Engineer: What is the target, and where does the binder sit?

Analyst: The target is a NUDIX hydrolase from Actinomycetes, possibly a single domain of it. The site is a stretch of largely hydrophobic strands, bordered by a helix and by loops carrying both nonpolar and charged side chains.

Engineer: Here is the target sequence: MTYTPSVWPVSVKAVALDARHRVLLLKNEREEWELPGGRLELGSTGAAPGDRTPEEAVGRELREETGWKITAGPLIDGGVWIYEPVPGRRVLIVTYGCTVHTPDQTPVLSHEHKQIGLFTADEVPDLTMPEGYKRSIAAWYRQQ

And here is the starting design, a 63-residue minibinder: PDPMLKYITEEELASLTDEELEDVLDIMNRVALNFGFNPAQPRDRKLMQAIIKIVKEYHAAQQ

Predicted structure:
Amino acid sequence: MTYTPSVWPVSVKAVALDARHRVLLLKNEREEWELPGGRLELGSTGAAPGDRTPEEAVGRELREETGWKITAGPLIDGGVWIYEPVPGRRVLIVTYGCTVHTPDQTPVLSHEHKQIGLFTADEVPDLTMPEGYKRSIAAWYRQQ
Amino acid sequence: PDPMLKYITEEELASLTDEELEDVLDIMNRVALNFGFNPAQPRDRKLMQAIIKIVKEYHAAQQ
Repeated sequence: MTYTPSVWPVSVKAVALDARHRVLLLKNEREEWELPGGRLELGSTGAAPGDRTPEEAVGRELREETGWKITAGPLIDGGVWIYEPVPGRRVLIVTYGCTVHTPDQTPVLSHEHKQIGLFTADEVPDLTMPEGYKRSIAAWYRQQ
Repeated sequence: PDPMLKYITEEELASLTDEELEDVLDIMNRVALNFGFNPAQPRDRKLMQAIIKIVKEYHAAQQ
């Protein structure tokens, strides 16, 4: 096989629900809502020391971004999808369900995001958010 | 040869074009660089199957 290799950024994300079954979302610089999580980088340490699985990495990312403590898993059915906001700039998204250990905790916004929000299942379809995230969230609610 | 090839079954390999395989291996290498892949673990097998599926869908949409 002799091909120019593609470069695929990968992000690991979690659908985390509070005690009232609302999903935790972060608003990014594009004014879109997204699931919390982190990017894995080719040729870098991407994950912090001590992470042994993608599930552990996304758990650490949620704690860093929002203060929530979670155990990630299982992989959401239909939760692996491609986000391509600009042609040729694509990210593979890997989405986990999770158990939230601190479901009554008010999330704490990190300086890296513009806004934090908690939304009911009924509110999610109307959010300015890529459809892949909406599908992953809906899939997790169906498994509850 | 890419060390991730040993994690792809013969059936999966036969189902992929060369371009699709290259993308699958690139993605698997990114995941593996941070974590081990163990094909005896159901979660790693499930993730790999989902990656193969989405890569094939992506290439079909490009045609």

How do they meet?

Analyst: Nothing here is measured in a lab; structures and outcomes alike are computer predictions. The binder's third helix lies against target Trp8, and binder Phe35, in the following loop, rests among target residues including Leu40 and Pro54. The fourth helix runs across target Leu75, Val80 and Ile82. Each trial is compared with the parent, meaning the best design so far.

Engineer: In what direction, if any, would N34D with A50I move binding to the target?

Analyst: Sharply downward, by prediction, so the parent stays. Binder Asn34, on the third helix, only grazes target Leu40 and Glu41, as does the aspartate. On the fourth helix, isoleucine keeps Ala50's contact with target Val80, but binder Leu47 loses target Val94 and binder Ile54 loses target Trp81. A negative charge beside a leucine and a glutamate may be costly, or the extra bulk may displace the fourth helix. The trial cannot separate these.

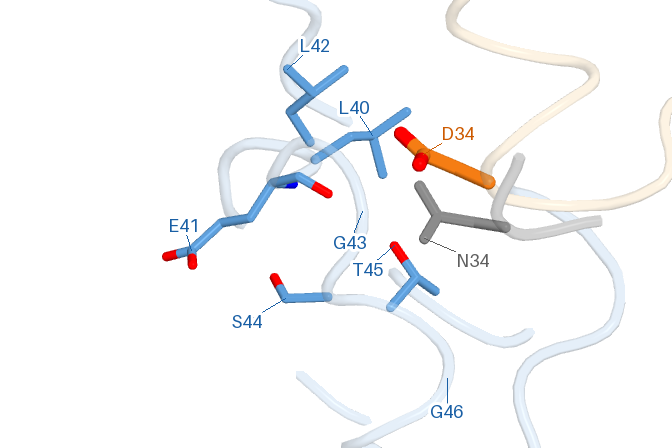
Binder edit N34D, with the old side chain in gray, the new one in orange and target residues including Leu40, Glu41 and Leu42 in blue. Dashes in these pictures mark polar contacts in a single prediction; the text goes by what most predictions agree on, which may be fewer bonds.

Engineer: Sort E22K into one of three bins: stronger binder, weaker binder, or no change.

Analyst: No change is predicted, and the edit is set aside. Binder Glu22, on the third helix, leans on target Tyr3 and Pro5, while lysine finds no lasting partner. Since the charge reverses and the contacts go at little cost, this position seems peripheral.

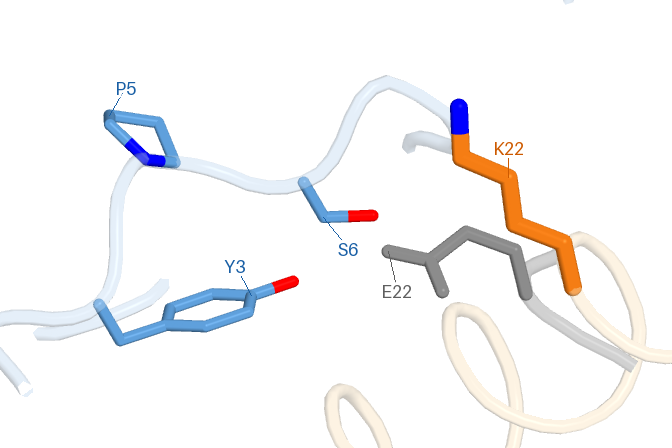
Binder edit E22K beside target Tyr3, Pro5 and Ser6.

Engineer: Is complex formation favoured or disfavoured by R30W with G36Q?

Analyst: Neither, as modelled, so the parent stands. Binder Arg30, on the third helix, hydrogen-bonds to the backbone of target Trp8. Tryptophan gives that up and lies against target Val10, Leu40, Glu41 and Leu42. In the binder's loop, Gly36 hardly reaches target Arg52, whereas glutamine rests on it and forms a hydrogen bond between the backbones. Gains and losses may cancel, or each may matter little.

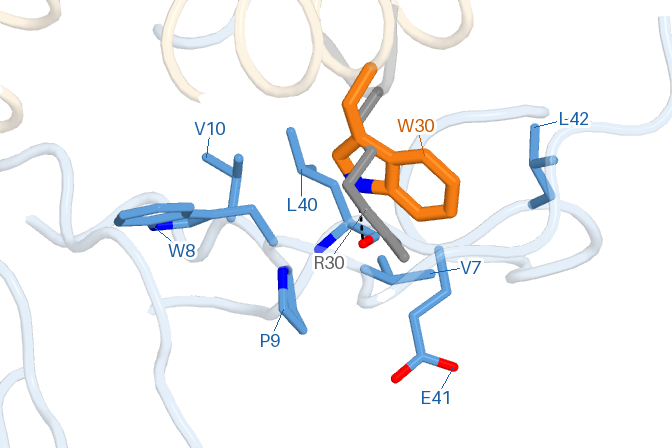
Binder edit R30W with target Trp8, Val10, Leu40 and Leu42.

Engineer: Which way, if at all, would V31M move binding?

Analyst: Upward, in the prediction, and this design becomes the parent. Binder Val31, on the third helix, only skims target Leu40 and Pro54. Methionine reaches target Val10, Pro54 and Val94, while binder Phe35 trades target Asp51, Arg52 and Thr53 for Val10 and Val12. A longer, flexible nonpolar side chain probably fills hydrophobic space that valine is too short to occupy.

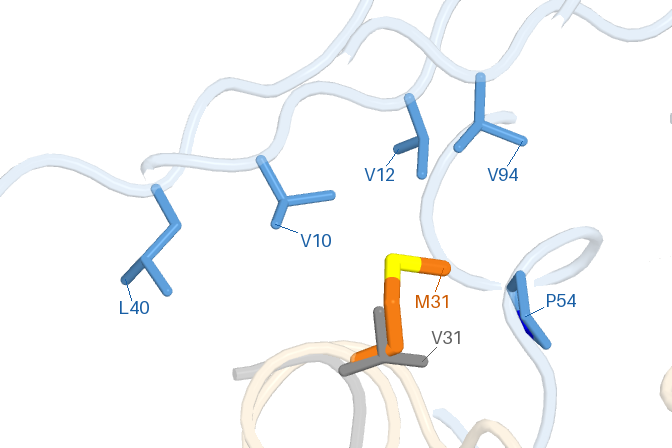
Binder edit V31M among target Val10, Val12, Leu40, Pro54 and Val94.

Engineer: Where does I27K with N34H belong: stronger binder, weaker binder, or no change?

Analyst: It is a predicted weaker binder, and neither edit is kept. Binder Ile27, on the third helix, sits against target Trp8 and Leu92. Lysine retains both and hydrogen-bonds to the Trp8 backbone, but binder Asp23, Asp26 and Arg30 each lose an interaction with that tryptophan. Histidine at binder position 34 touches target Leu40, as asparagine does in this parent. Placing a charge in nonpolar surroundings is a plausible cost, though the histidine could also be responsible.

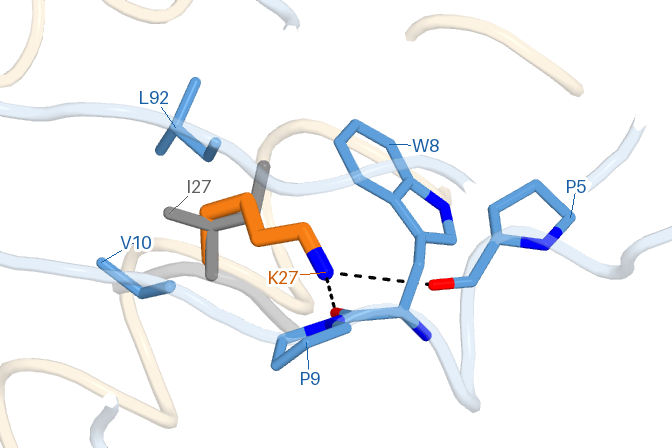
Binder edit I27K near target Trp8, Val10 and Leu92.

Engineer: Does D23E with I27F favour or disfavour the complex?

Analyst: Neither; predicted formation is essentially unaffected, and the parent remains. Glutamate at binder position 23, on the third helix, preserves the aspartate's hydrogen bond to target Trp8 and salt bridge to target Arg90. Phenylalanine at 27 keeps target Leu92 and exchanges Trp8 for Val10. Each edit conserves the character of its position, acidic or hydrophobic, which may be why the pair is tolerated.

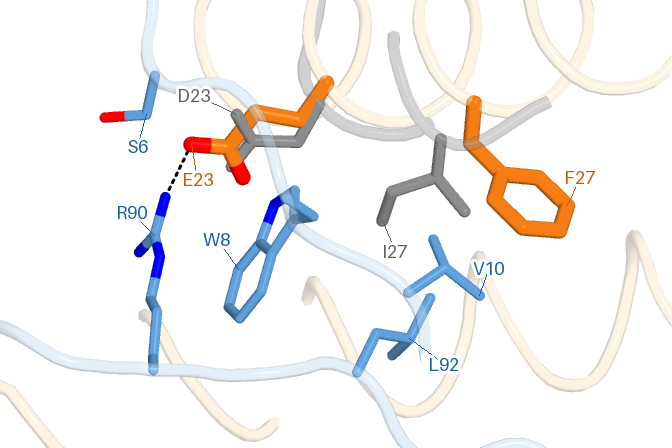
Binder edits D23E and I27F with target Trp8, Val10, Arg90 and Leu92.

Engineer: In what direction, if any, would G36D with I54A shift binding?

Analyst: Upward, as computed, and both edits join V31M in the parent. Where binder Gly36 merely brushes target Arg52, aspartate settles against it with a backbone-to-backbone hydrogen bond. On the fourth helix, shrinking Ile54 to alanine keeps target Val80 and Trp81 but releases Ile82. An acid may suit the arginine's neighbourhood, although no salt bridge appears, or a smaller residue may let the helix seat better. Neither edit can take the credit alone, and the earlier glutamine makes the same backbone bond in a design that shows no gain.

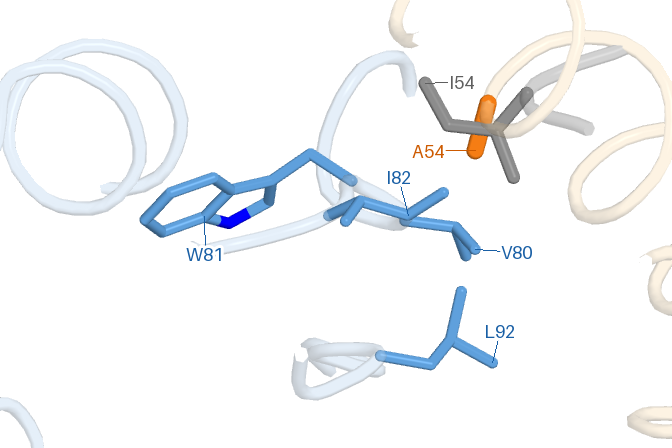
Binder edit I54A facing target Val80, Trp81, Ile82 and Leu92.

Engineer: Which bin takes R30P: stronger, weaker, or no change?

Analyst: No change in expected binding, so arginine stays. In this parent, binder Arg30 hydrogen-bonds to the backbones of target Trp8 and Leu40 and touches target Leu42. Proline keeps only the Leu42 contact. It also tends to strain a helix, and the contacts do not explain why it escapes a penalty here.

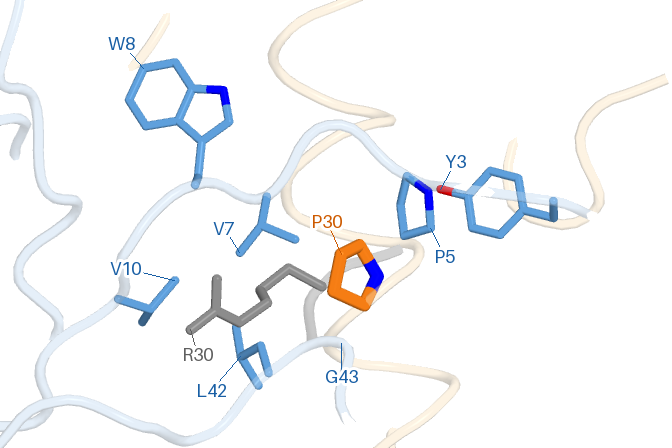
Binder edit R30P near target Trp8, Val10 and Leu42.

Engineer: Is complex formation favoured or disfavoured by N34L?

Analyst: Favoured, according to the prediction, and leucine is carried into the parent. Binder Asn34 meets only target Leu40, while leucine spans target Val10, Leu40 and Leu42, with no other contacts changing. The likely reason is that a nonpolar side chain matches this hydrophobic patch better than an amide. That fits the poorer designs containing aspartate or histidine here, although each of those carries a second edit.

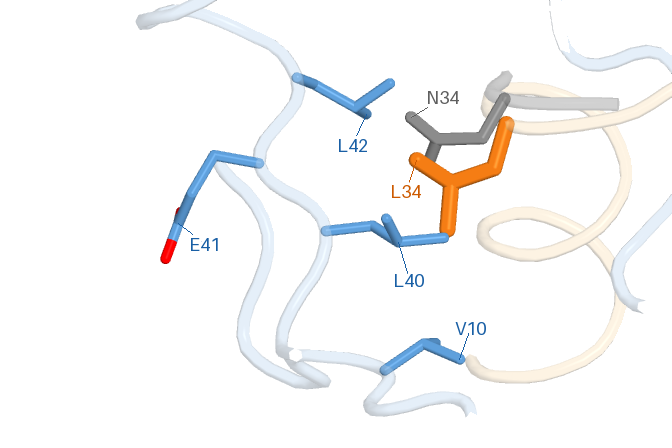
Binder edit N34L beside target Val10, Leu40, Glu41 and Leu42.

Engineer: Would R30Q move binding up, down, or not at all?

Analyst: Predicted binding stays put, as does the parent. Glutamine retains binder Arg30's hydrogen bond to target Ser6 and its contact with Trp8, but drops the bonds to the target backbone at Trp8 and Leu40. As with proline, those bonds appear to add little overall.

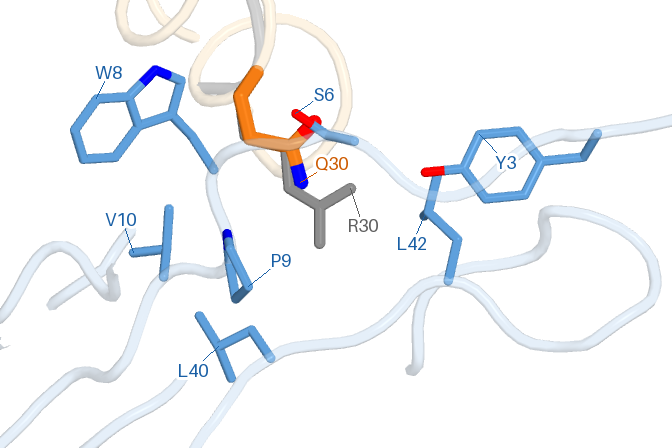
Binder edit R30Q with target Ser6, Trp8 and Leu40.

Engineer: How would you sort R30I: stronger binder, weaker binder, or no change?

Analyst: No change, as modelled, and it is not adopted. Isoleucine cannot make the arginine's side-chain hydrogen bonds and simply rests on target Trp8 and Leu42. With polar and nonpolar replacements faring alike, binder position 30 seems to touch the target without demanding any particular chemistry.

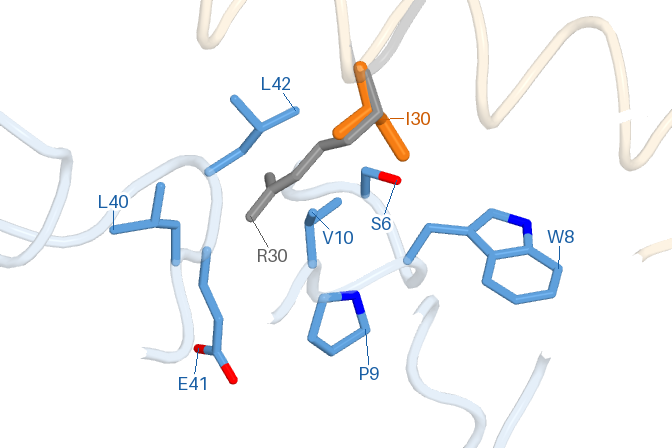
Binder edit R30I among target Ser6, Trp8, Leu40 and Leu42.

Engineer: Does D26S favour or disfavour formation of the complex?

Analyst: Neither, by prediction, so the parent is unchanged. Binder Asp26, on the third helix, has only a glancing contact with target Trp8, and serine forms a hydrogen bond to it. Such a bond may do little more than replace one with water.

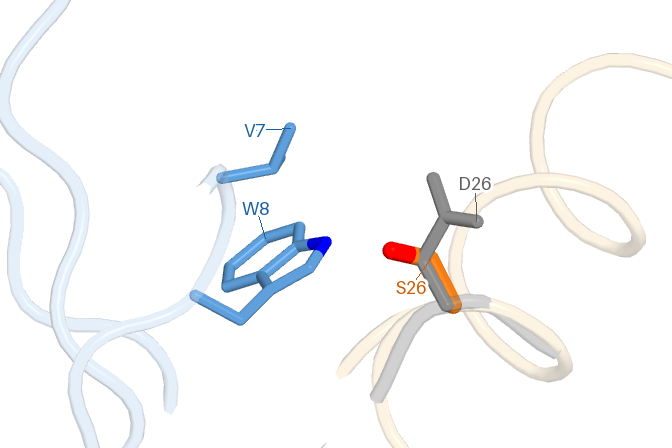
Binder edit D26S next to target Val7 and Trp8.

Engineer: In what direction, if any, would N29H move binding?

Analyst: In no direction; computed binding holds level, and asparagine stays. Binder position 29 is on the third helix, but neither side chain keeps up any contact with the target, which probably explains the indifference.

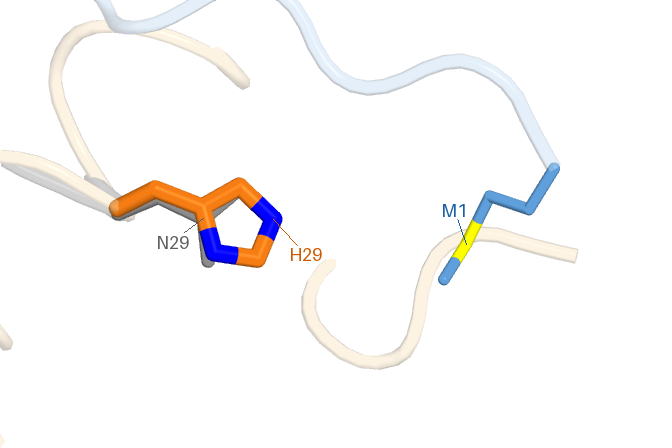
Binder edit N29H shown with target Met1.

Engineer: Does D26I give a stronger binder, a weaker binder, or no change?

Analyst: No change is expected, and the parent holds. Isoleucine lies against target Trp8, which binder Asp26 scarcely reaches. Neither this packing nor serine's hydrogen bond makes a clear difference, suggesting that position 26 has little influence on the interface.

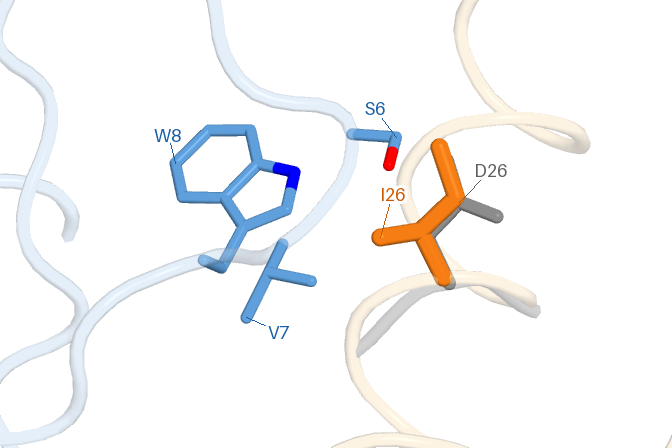
Binder edit D26I beside target Ser6, Val7 and Trp8.

Engineer: Is the complex favoured or disfavoured by L47M?

Analyst: Neither; modelled formation is about the same, so leucine stays. Binder Leu47, on the fourth helix, contacts target Leu75. Methionine keeps that and extends to target Val94. Leucine may already cover this hydrophobic spot well enough that extra reach brings little.

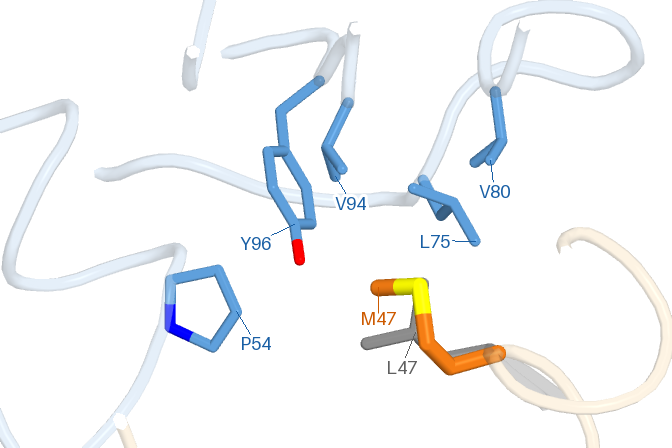
Binder edit L47M near target Leu75, Val80, Val94 and Tyr96.

Engineer: Which way, if any, would Y58N move binding?

Analyst: Neither way, in the prediction, and tyrosine is retained. Binder Tyr58, on the fourth helix, lies against target Ile82, Glu84 and Arg90 and hydrogen-bonds to Glu84. Asparagine still touches Ile82 and bonds to Glu84 and Arg90, while binder Gln62 gains a bond to Glu84 and binder Val55 meets Ile82. These new interactions may make up for the missing ring.

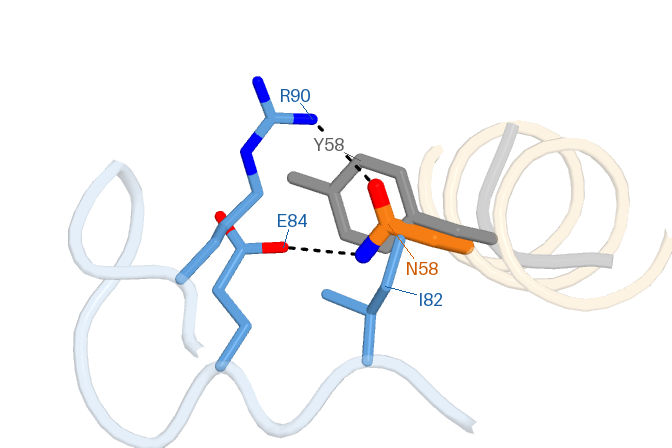
Binder edit Y58N with target Ile82, Glu84 and Arg90.

Engineer: Which design comes out best overall?

Analyst: The one carrying V31M, N34L, G36D and I54A. It is predicted to bind far better than the starting design, and its interface is modelled with confidence. Its sequence is: PDPMLKYITEEELASLTDEELEDVLDIMNRMALLFDFNPAQPRDRKLMQAIIKAVKEYHAAQQ

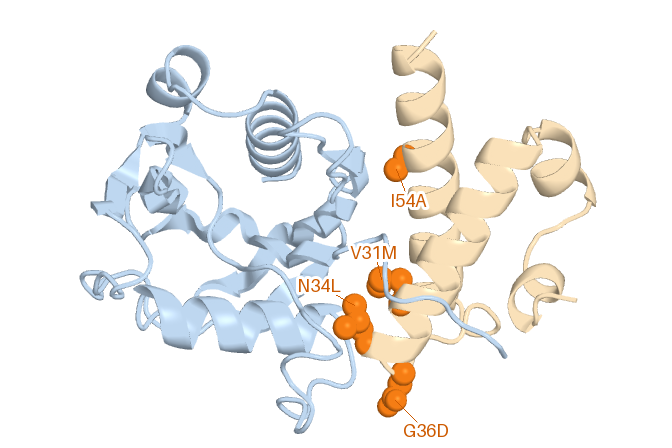
The whole final complex, with the target in pale blue, the binder in pale orange and the side chains changed by V31M, N34L, G36D and I54A as orange spheres.

Engineer: So what does this target want from a binder?

Analyst: Most clearly, the predictions favour nonpolar side chains that reach the patch around target Val10, Leu40 and Leu42. Binder Met31 and Leu34 each help as single edits, and binder Phe35 sits beside them against target Leu40, Pro54 and Ala57. Binder Asp36 at target Arg52 and a small Ala54 at target Val80 and Trp81 are favoured as a pair.

Around that core, the best design keeps an acid at binder position 23 for target Arg90, a hydrophobic residue at 27 for target Trp8 and Leu92, and another at 47 for target Leu75. Binder Arg43 pairs with target Glu55, though it, like Phe35, is never varied. Binder positions 22, 26, 29, 30 and 58 accept the replacements tried without clear gain, so an added contact or hydrogen bond is no guarantee of improvement.

The predictions argue against aspartate at binder position 34 together with a bulkier residue at 50, and against lysine at 27 together with histidine at 34. The cautious inference is to keep charge off the target's hydrophobic patches and avoid crowding the fourth helix against target Val80.